# A minibinder against a YCII-related domain, edit by edit

An arginine stands out on one helix of the target, a YCII-related domain-containing protein from Microbacteriaceae. Its charged tip pairs with acidic side chains of a 63-residue starting minibinder, while a binder leucine and tyrosine rest against it. All structures and binding outcomes described here come from computation rather than measurement.

Target sequence: MTDTELWHLLIHTPGPLADPAVPFEQASWYPLHRKLHIRLAEAGYLIASGPLPGRPGAVQTLVRGADTEELSWVATELDRAVVDGFLEVEIVPWAIADSMFDFDDEDDDEDVQPGGGQ

Starting binder: SLMEIVMIYLYIENKLDRIREKLKKLAGGSDKEEVIDELYKIASEELDEIYSEFVREYYRENQ

Modelled complex:
């Protein structure tokens, strides 16, 4: 059961209202999109986020520990950048077999991988 | 779950921003737009503090 962990990759591409001449960090929608990342990070869901070099306006977000349906709602209906047409998002579940991260949420992890196999 | 807390706070945050947008349209480019932006900042900062407190309390009680 602990051989894999479900992550989600949120793939963002410019939406129909994106202005390709404006760096995404300077776009009017960016502060709320950034706030979404902060909320996820403080709650322990965010692994990483950042732009794809060479693809202006493309920003990806990597999430762990979330239910797909709930995360889909967060990433679409609750992301102003997506709702307002500045970004498009694809949500890709990813069954992780190997990583260097340990997201053990249990108080006692004596025999549970990762982190519990000691 | 903490995701439900995330969802509630993002929903509230988006509503605050929509309210700010509507109020600025009513202000029509006047000096009131600056006041509206400041009120939004104050409300958003209070929301950040409440959210962080709920998340810390969740981990204290459930972890």

That arginine is R39. The binder's first helix covers a nonpolar patch formed by target L36, L40, Y45, W73, V74 and L78, then continues toward target R80. Its second helix runs past target K35, R39, E42 and A43. Each trial edits the reference, meaning the best design so far, and is compared with it.

## The flanks of the R39 helix

Trial 1, L47E, is predicted to impair binding severely. Binder L47, in the second helix, only grazes target R39, and the glutamate finds no lasting partner. Among other shifts, binder S44 and Y51 lose their hydrogen bonds to target K35 and the R39 backbone. The leucine may help hold the binder's helices together, a job that suits a charged group poorly.

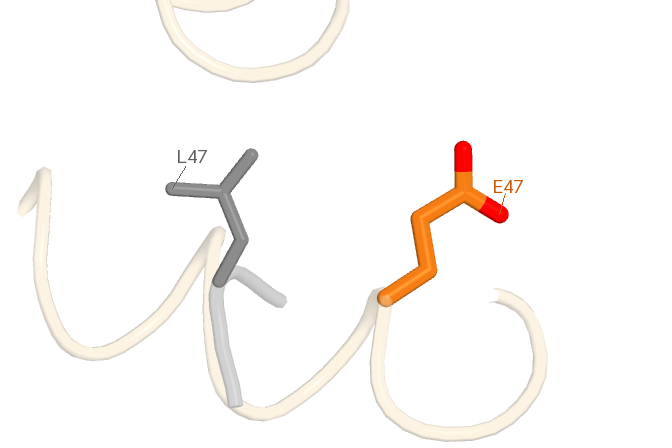
L47E, with the old binder laid onto the new pose, the old side chain gray and the new one orange; target residues, blue in close-ups, are too distant to be drawn here. Throughout, dashed lines are the polar contacts of just the one model drawn; the text counts only contacts that most of the models share.

In trial 2, L2Y impairs predicted binding. Near the start of the first helix, either side chain lies against target A43 and Y45. With tyrosine, however, binder Y51 and Y59 lose their hydrogen bonds to the target backbone, and Y51 leaves target E42. The larger ring may nudge the second helix out of place.

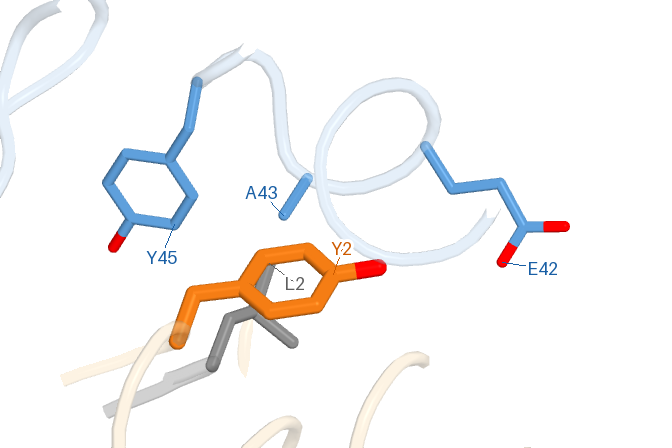
L2Y beside target E42, A43 and Y45.

Y40H, in trial 3, is expected to impair binding greatly. Binder Y40 in the second helix just reaches target L32; histidine makes no stable contact, and the hydrogen bond from binder S44 to target K35 disappears. So small a contact hardly explains the result, and the tyrosine may mainly support the binder's own fold. The starting design remains the reference.

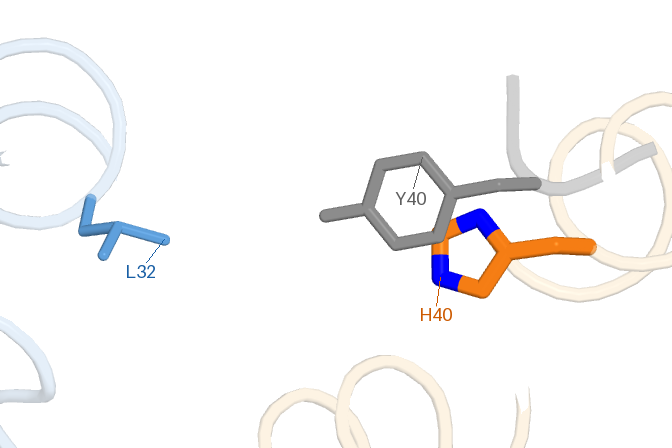
Y40H with target L32.

Trial 4 makes Y9F, which is predicted to improve binding. This first-helix ring skims target R39 both before and after losing its hydroxyl, so the contacts do not explain the gain. Phenylalanine may simply be more comfortable in a partly buried spot. Y9F is carried forward in the new reference.

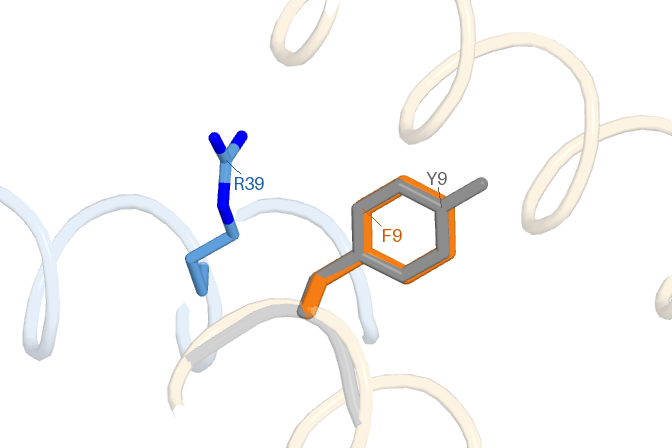
Y9F with target R39.

## The edges at R80 and E42

With R18E in trial 5, predicted binding is about the same. Binder R18, in the first helix, sits near the similarly positive target R80. Glutamate removes that potential repulsion but makes no steady contact itself. Binder M3 and V6 gain contact with target V74 and Y45, respectively, without evident benefit, and the edit is dropped.

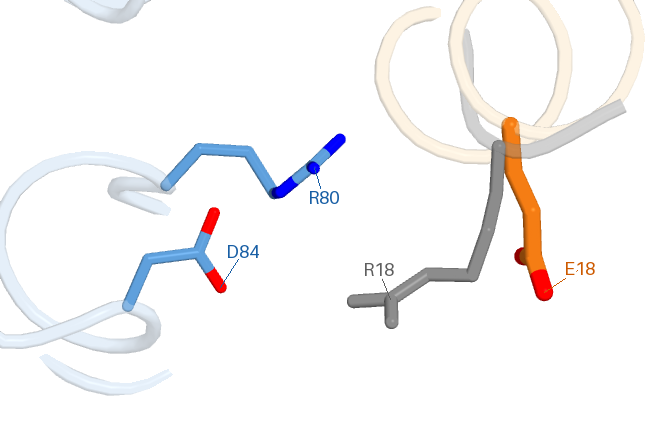
R18E with target R80 and D84.

Trial 6, Y59H, also leaves predicted binding essentially unchanged. Binder Y59, late in the second helix, leans on target A43 and hydrogen-bonds to its backbone. The shorter histidine only brushes target E42 and A43, suggesting that this peripheral bond is dispensable. The reference keeps Y59.

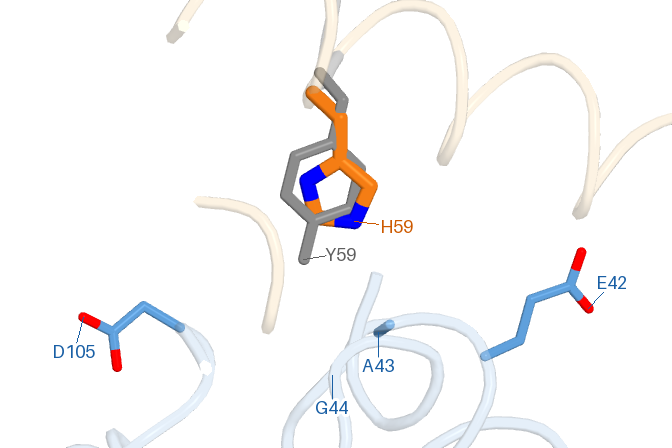
Y59H with target E42, A43, G44 and D105.

R18K makes little difference to computed binding in trial 7 and is not kept. Lysine retains the positive charge and lies against target R80. Since neither keeping nor reversing the charge matters much, water probably screens this edge of the interface.

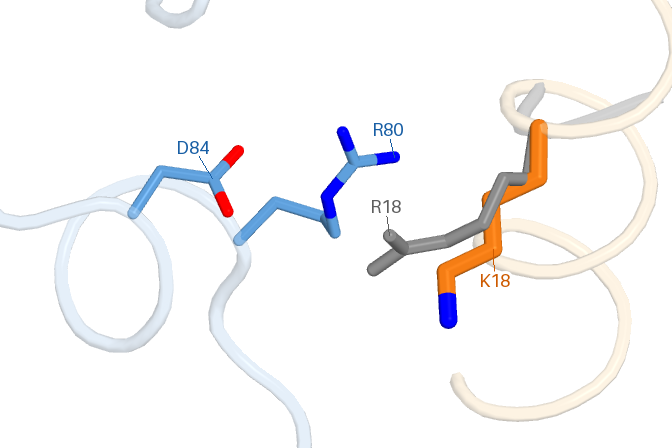
R18K with target R80 and D84.

In trial 8, Y51D is predicted to impair binding. Binder Y51 stretches from the second helix across target R39 and E42 and hydrogen-bonds to the R39 backbone. Aspartate forms a salt bridge, a close pairing of opposite charges, with R39, but also sits near the negative E42. Binder E13 meanwhile loses its bridge to target K35. The new bridge and some added first-helix packing apparently cannot cover these costs.

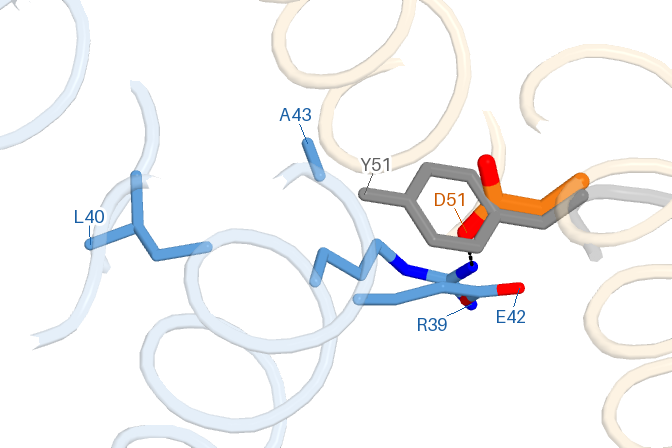
Y51D among target R39, L40, E42 and A43.

Trial 9, R18M, has no appreciable effect on predicted binding. The uncharged methionine makes only glancing contact with target R80, further evidence that charge at binder position 18 counts for little. The reference still carries Y9F alone.

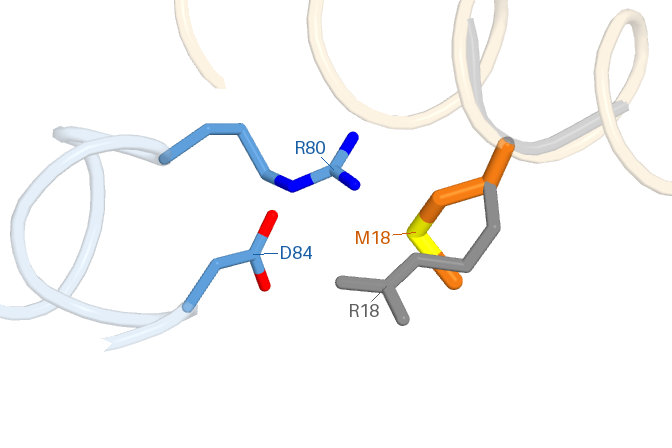
R18M with target R80 and D84.

## From R39 across to L78

Trial 10 applies L47E to this reference, and the prediction is a severe impairment of binding. The leucine's light touch on target R39 has no counterpart to examine, because the variant cannot be placed reliably on the target. The same outcome in both backgrounds fits a structural role for binder L47, without proving it.

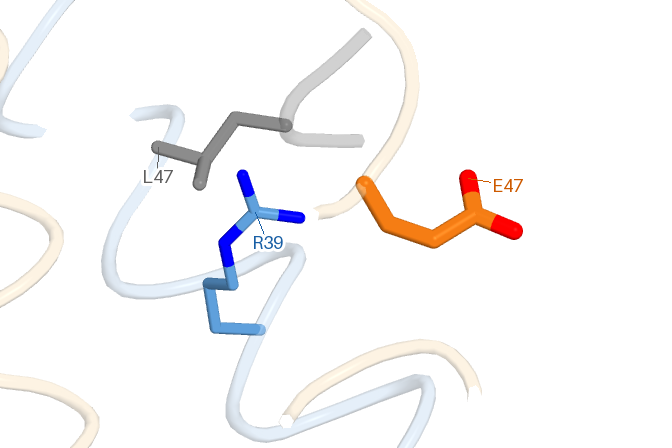
L47E with target R39, the variant laid onto the earlier design's pose.

N14R impairs modelled binding in trial 11. Binder N14, in the first helix, hydrogen-bonds to the backbone of target L78 and rests against R80. Arginine gives up both for a bond to the backbone of target E77. Asparagine's short, neutral amide probably suits this spot better than a long, positive side chain near R80.

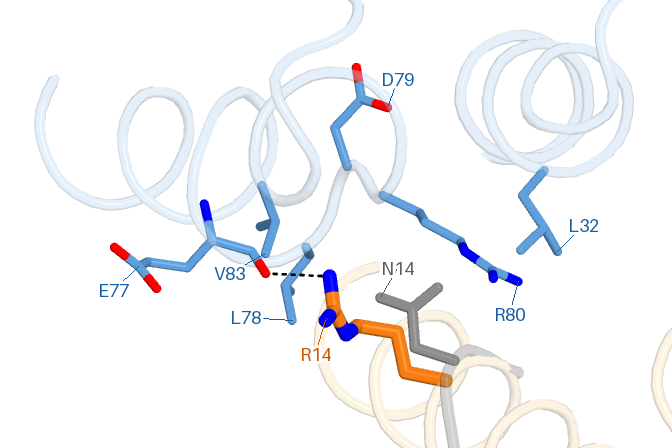
N14R with target L32, E77, L78, D79, R80 and V83.

Predicted binding holds level with L10V in trial 12. Binder L10 sits at the centre of the interface against target L36, R39 and L78, and the smaller valine reaches the same residues. Binder S1 adds a hydrogen bond to target E70, and binder V6 meets target Y45, which may offset the lost bulk. The reference retains leucine.

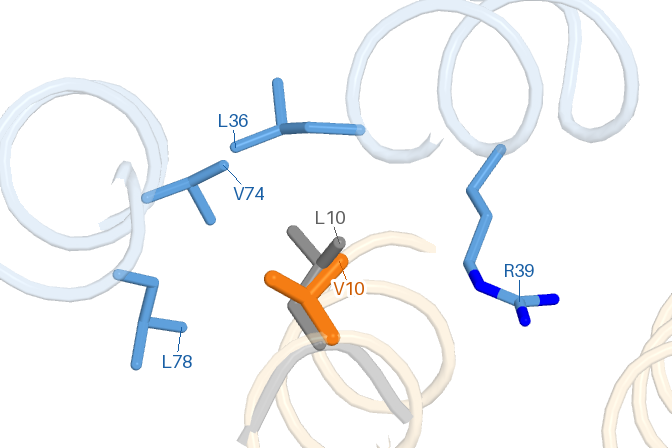
L10V among target L36, R39, V74 and L78.

Trial 13, Y51A, is predicted to impair binding. Alanine scarcely reaches target R39 and E42, and the hydrogen bond to the R39 backbone is gone, although the first helix gains some packing. Because alanine adds no charge, the result suggests that losing the tyrosine is costly in itself. It does not separate the ring's contribution from the hydroxyl's.

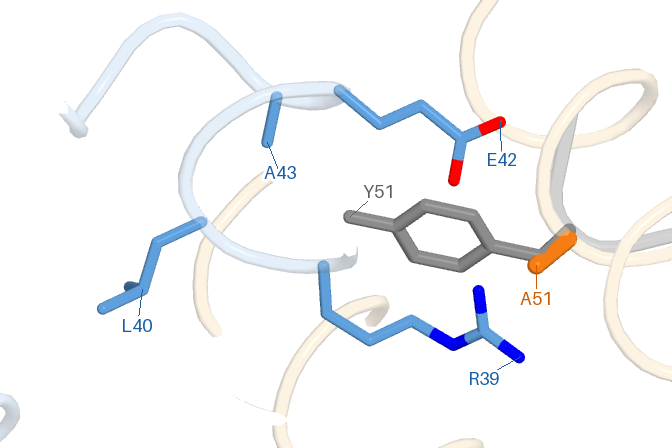
Y51A among target R39, L40, E42 and A43.

## K35, R39 and the neighbouring nonpolar patch

In trial 14, E13D improves predicted binding. Binder E13, in the first helix, forms salt bridges with target K35 and R39. Aspartate, one carbon shorter, still lies against K35 but bridges only to R39. Binder V6, F9 and L10 gain packing with target Y45, R39 and V74, respectively, while binder M3 leaves target L40 and binder Y11 leaves target L78. The shorter acid may let the helix settle more favorably, which would outweigh a lost salt bridge. The reference becomes Y9F/E13D.

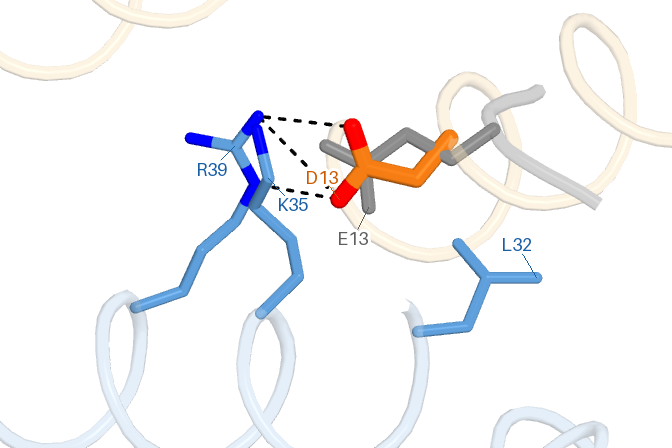
E13D with target L32, K35 and R39.

V6F, in trial 15, is expected to impair binding. Binder V6 in the first helix touches target Y45, whereas phenylalanine also reaches R39, L40 and V74. Yet binder M7 loses contact with target E70, and binder L10 with target R39. The ring may act as a wedge, gaining its own contacts at its neighbours' expense.

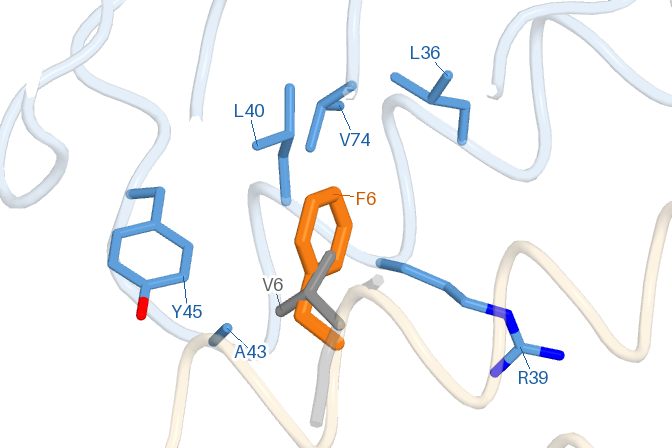
V6F among target L36, R39, L40, A43, Y45 and V74.

Trial 16 brings Y51R and a large predicted impairment of binding. Arginine trades the tyrosine's packing and backbone hydrogen bond for a salt bridge with target E42, while placing positive charge beside target R39. Binder D17 also loses its bridge to target R80. This mirrors the aspartate at position 51: between oppositely charged target residues, either charge meets a like one, which may be why a neutral ring fares better.

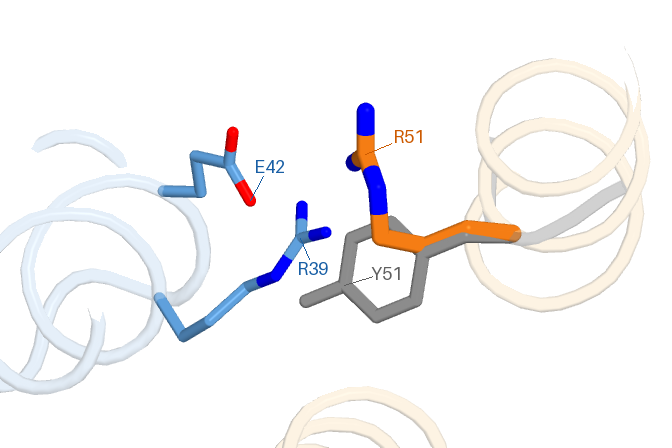
Y51R with target R39 and E42, the old binder laid onto the new pose.

In trial 17, L10A leaves computed binding roughly where it is. Binder L10 contacts target L36, R39, V74 and L78, and alanine keeps only L78. Binder M3 and V6 now reach target L40, and binder Y11 returns to L78, so neighbours may compensate for the missing bulk. The edit is not carried forward.

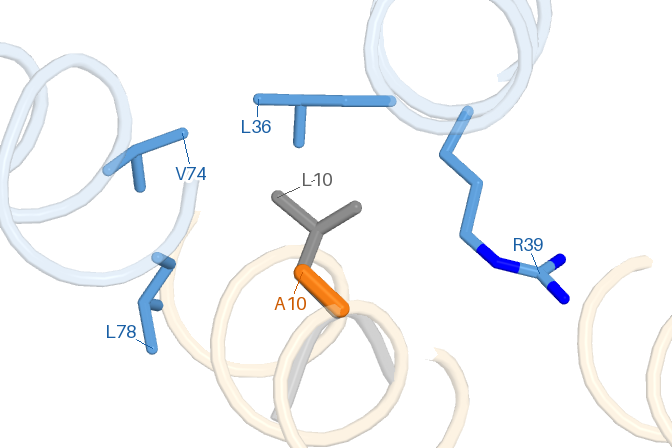
L10A among target L36, R39, V74 and L78.

## The interface as a whole

The best design overall is Y9F/E13D. It is predicted to bind far better than the starting binder, and its interface is modelled with confidence.

Final binder: SLMEIVMIFLYIDNKLDRIREKLKKLAGGSDKEEVIDELYKIASEELDEIYSEFVREYYRENQ

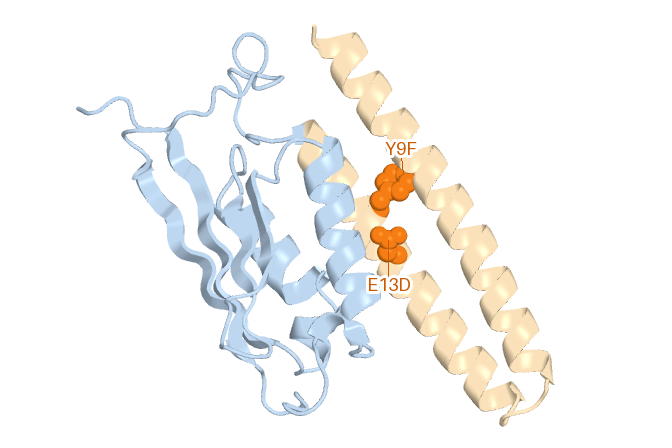
The final complex, with the target pale blue, the binder pale orange and the side chains changed by Y9F/E13D as orange spheres.

The predictions favor a binder that meets target R39 with both acids and neutral rings. Binder D13 and D48 supply the charge, with aspartate preferred over glutamate at 13. Phenylalanine is preferred over tyrosine at 9, and tyrosine at 51 over alanine, aspartate or arginine. At 14, asparagine bonded to the target L78 backbone is favored over arginine.

In the model, binder L2, M3, V6, M7 and L10 cover the nonpolar patch, and binder D17 and E21 pair with target R80, though the methionines, these acids and D48 go untested. Position 10 tolerates smaller nonpolar side chains, 18 accepts either charge or none, and 59 accepts histidine.

The predictions disfavor bulky rings at binder positions 2 and 6, a charge at 51, glutamate at 47 and histidine at 40. They favor keeping L47 and Y40 even though these hardly meet the target, probably because they support the helices that do.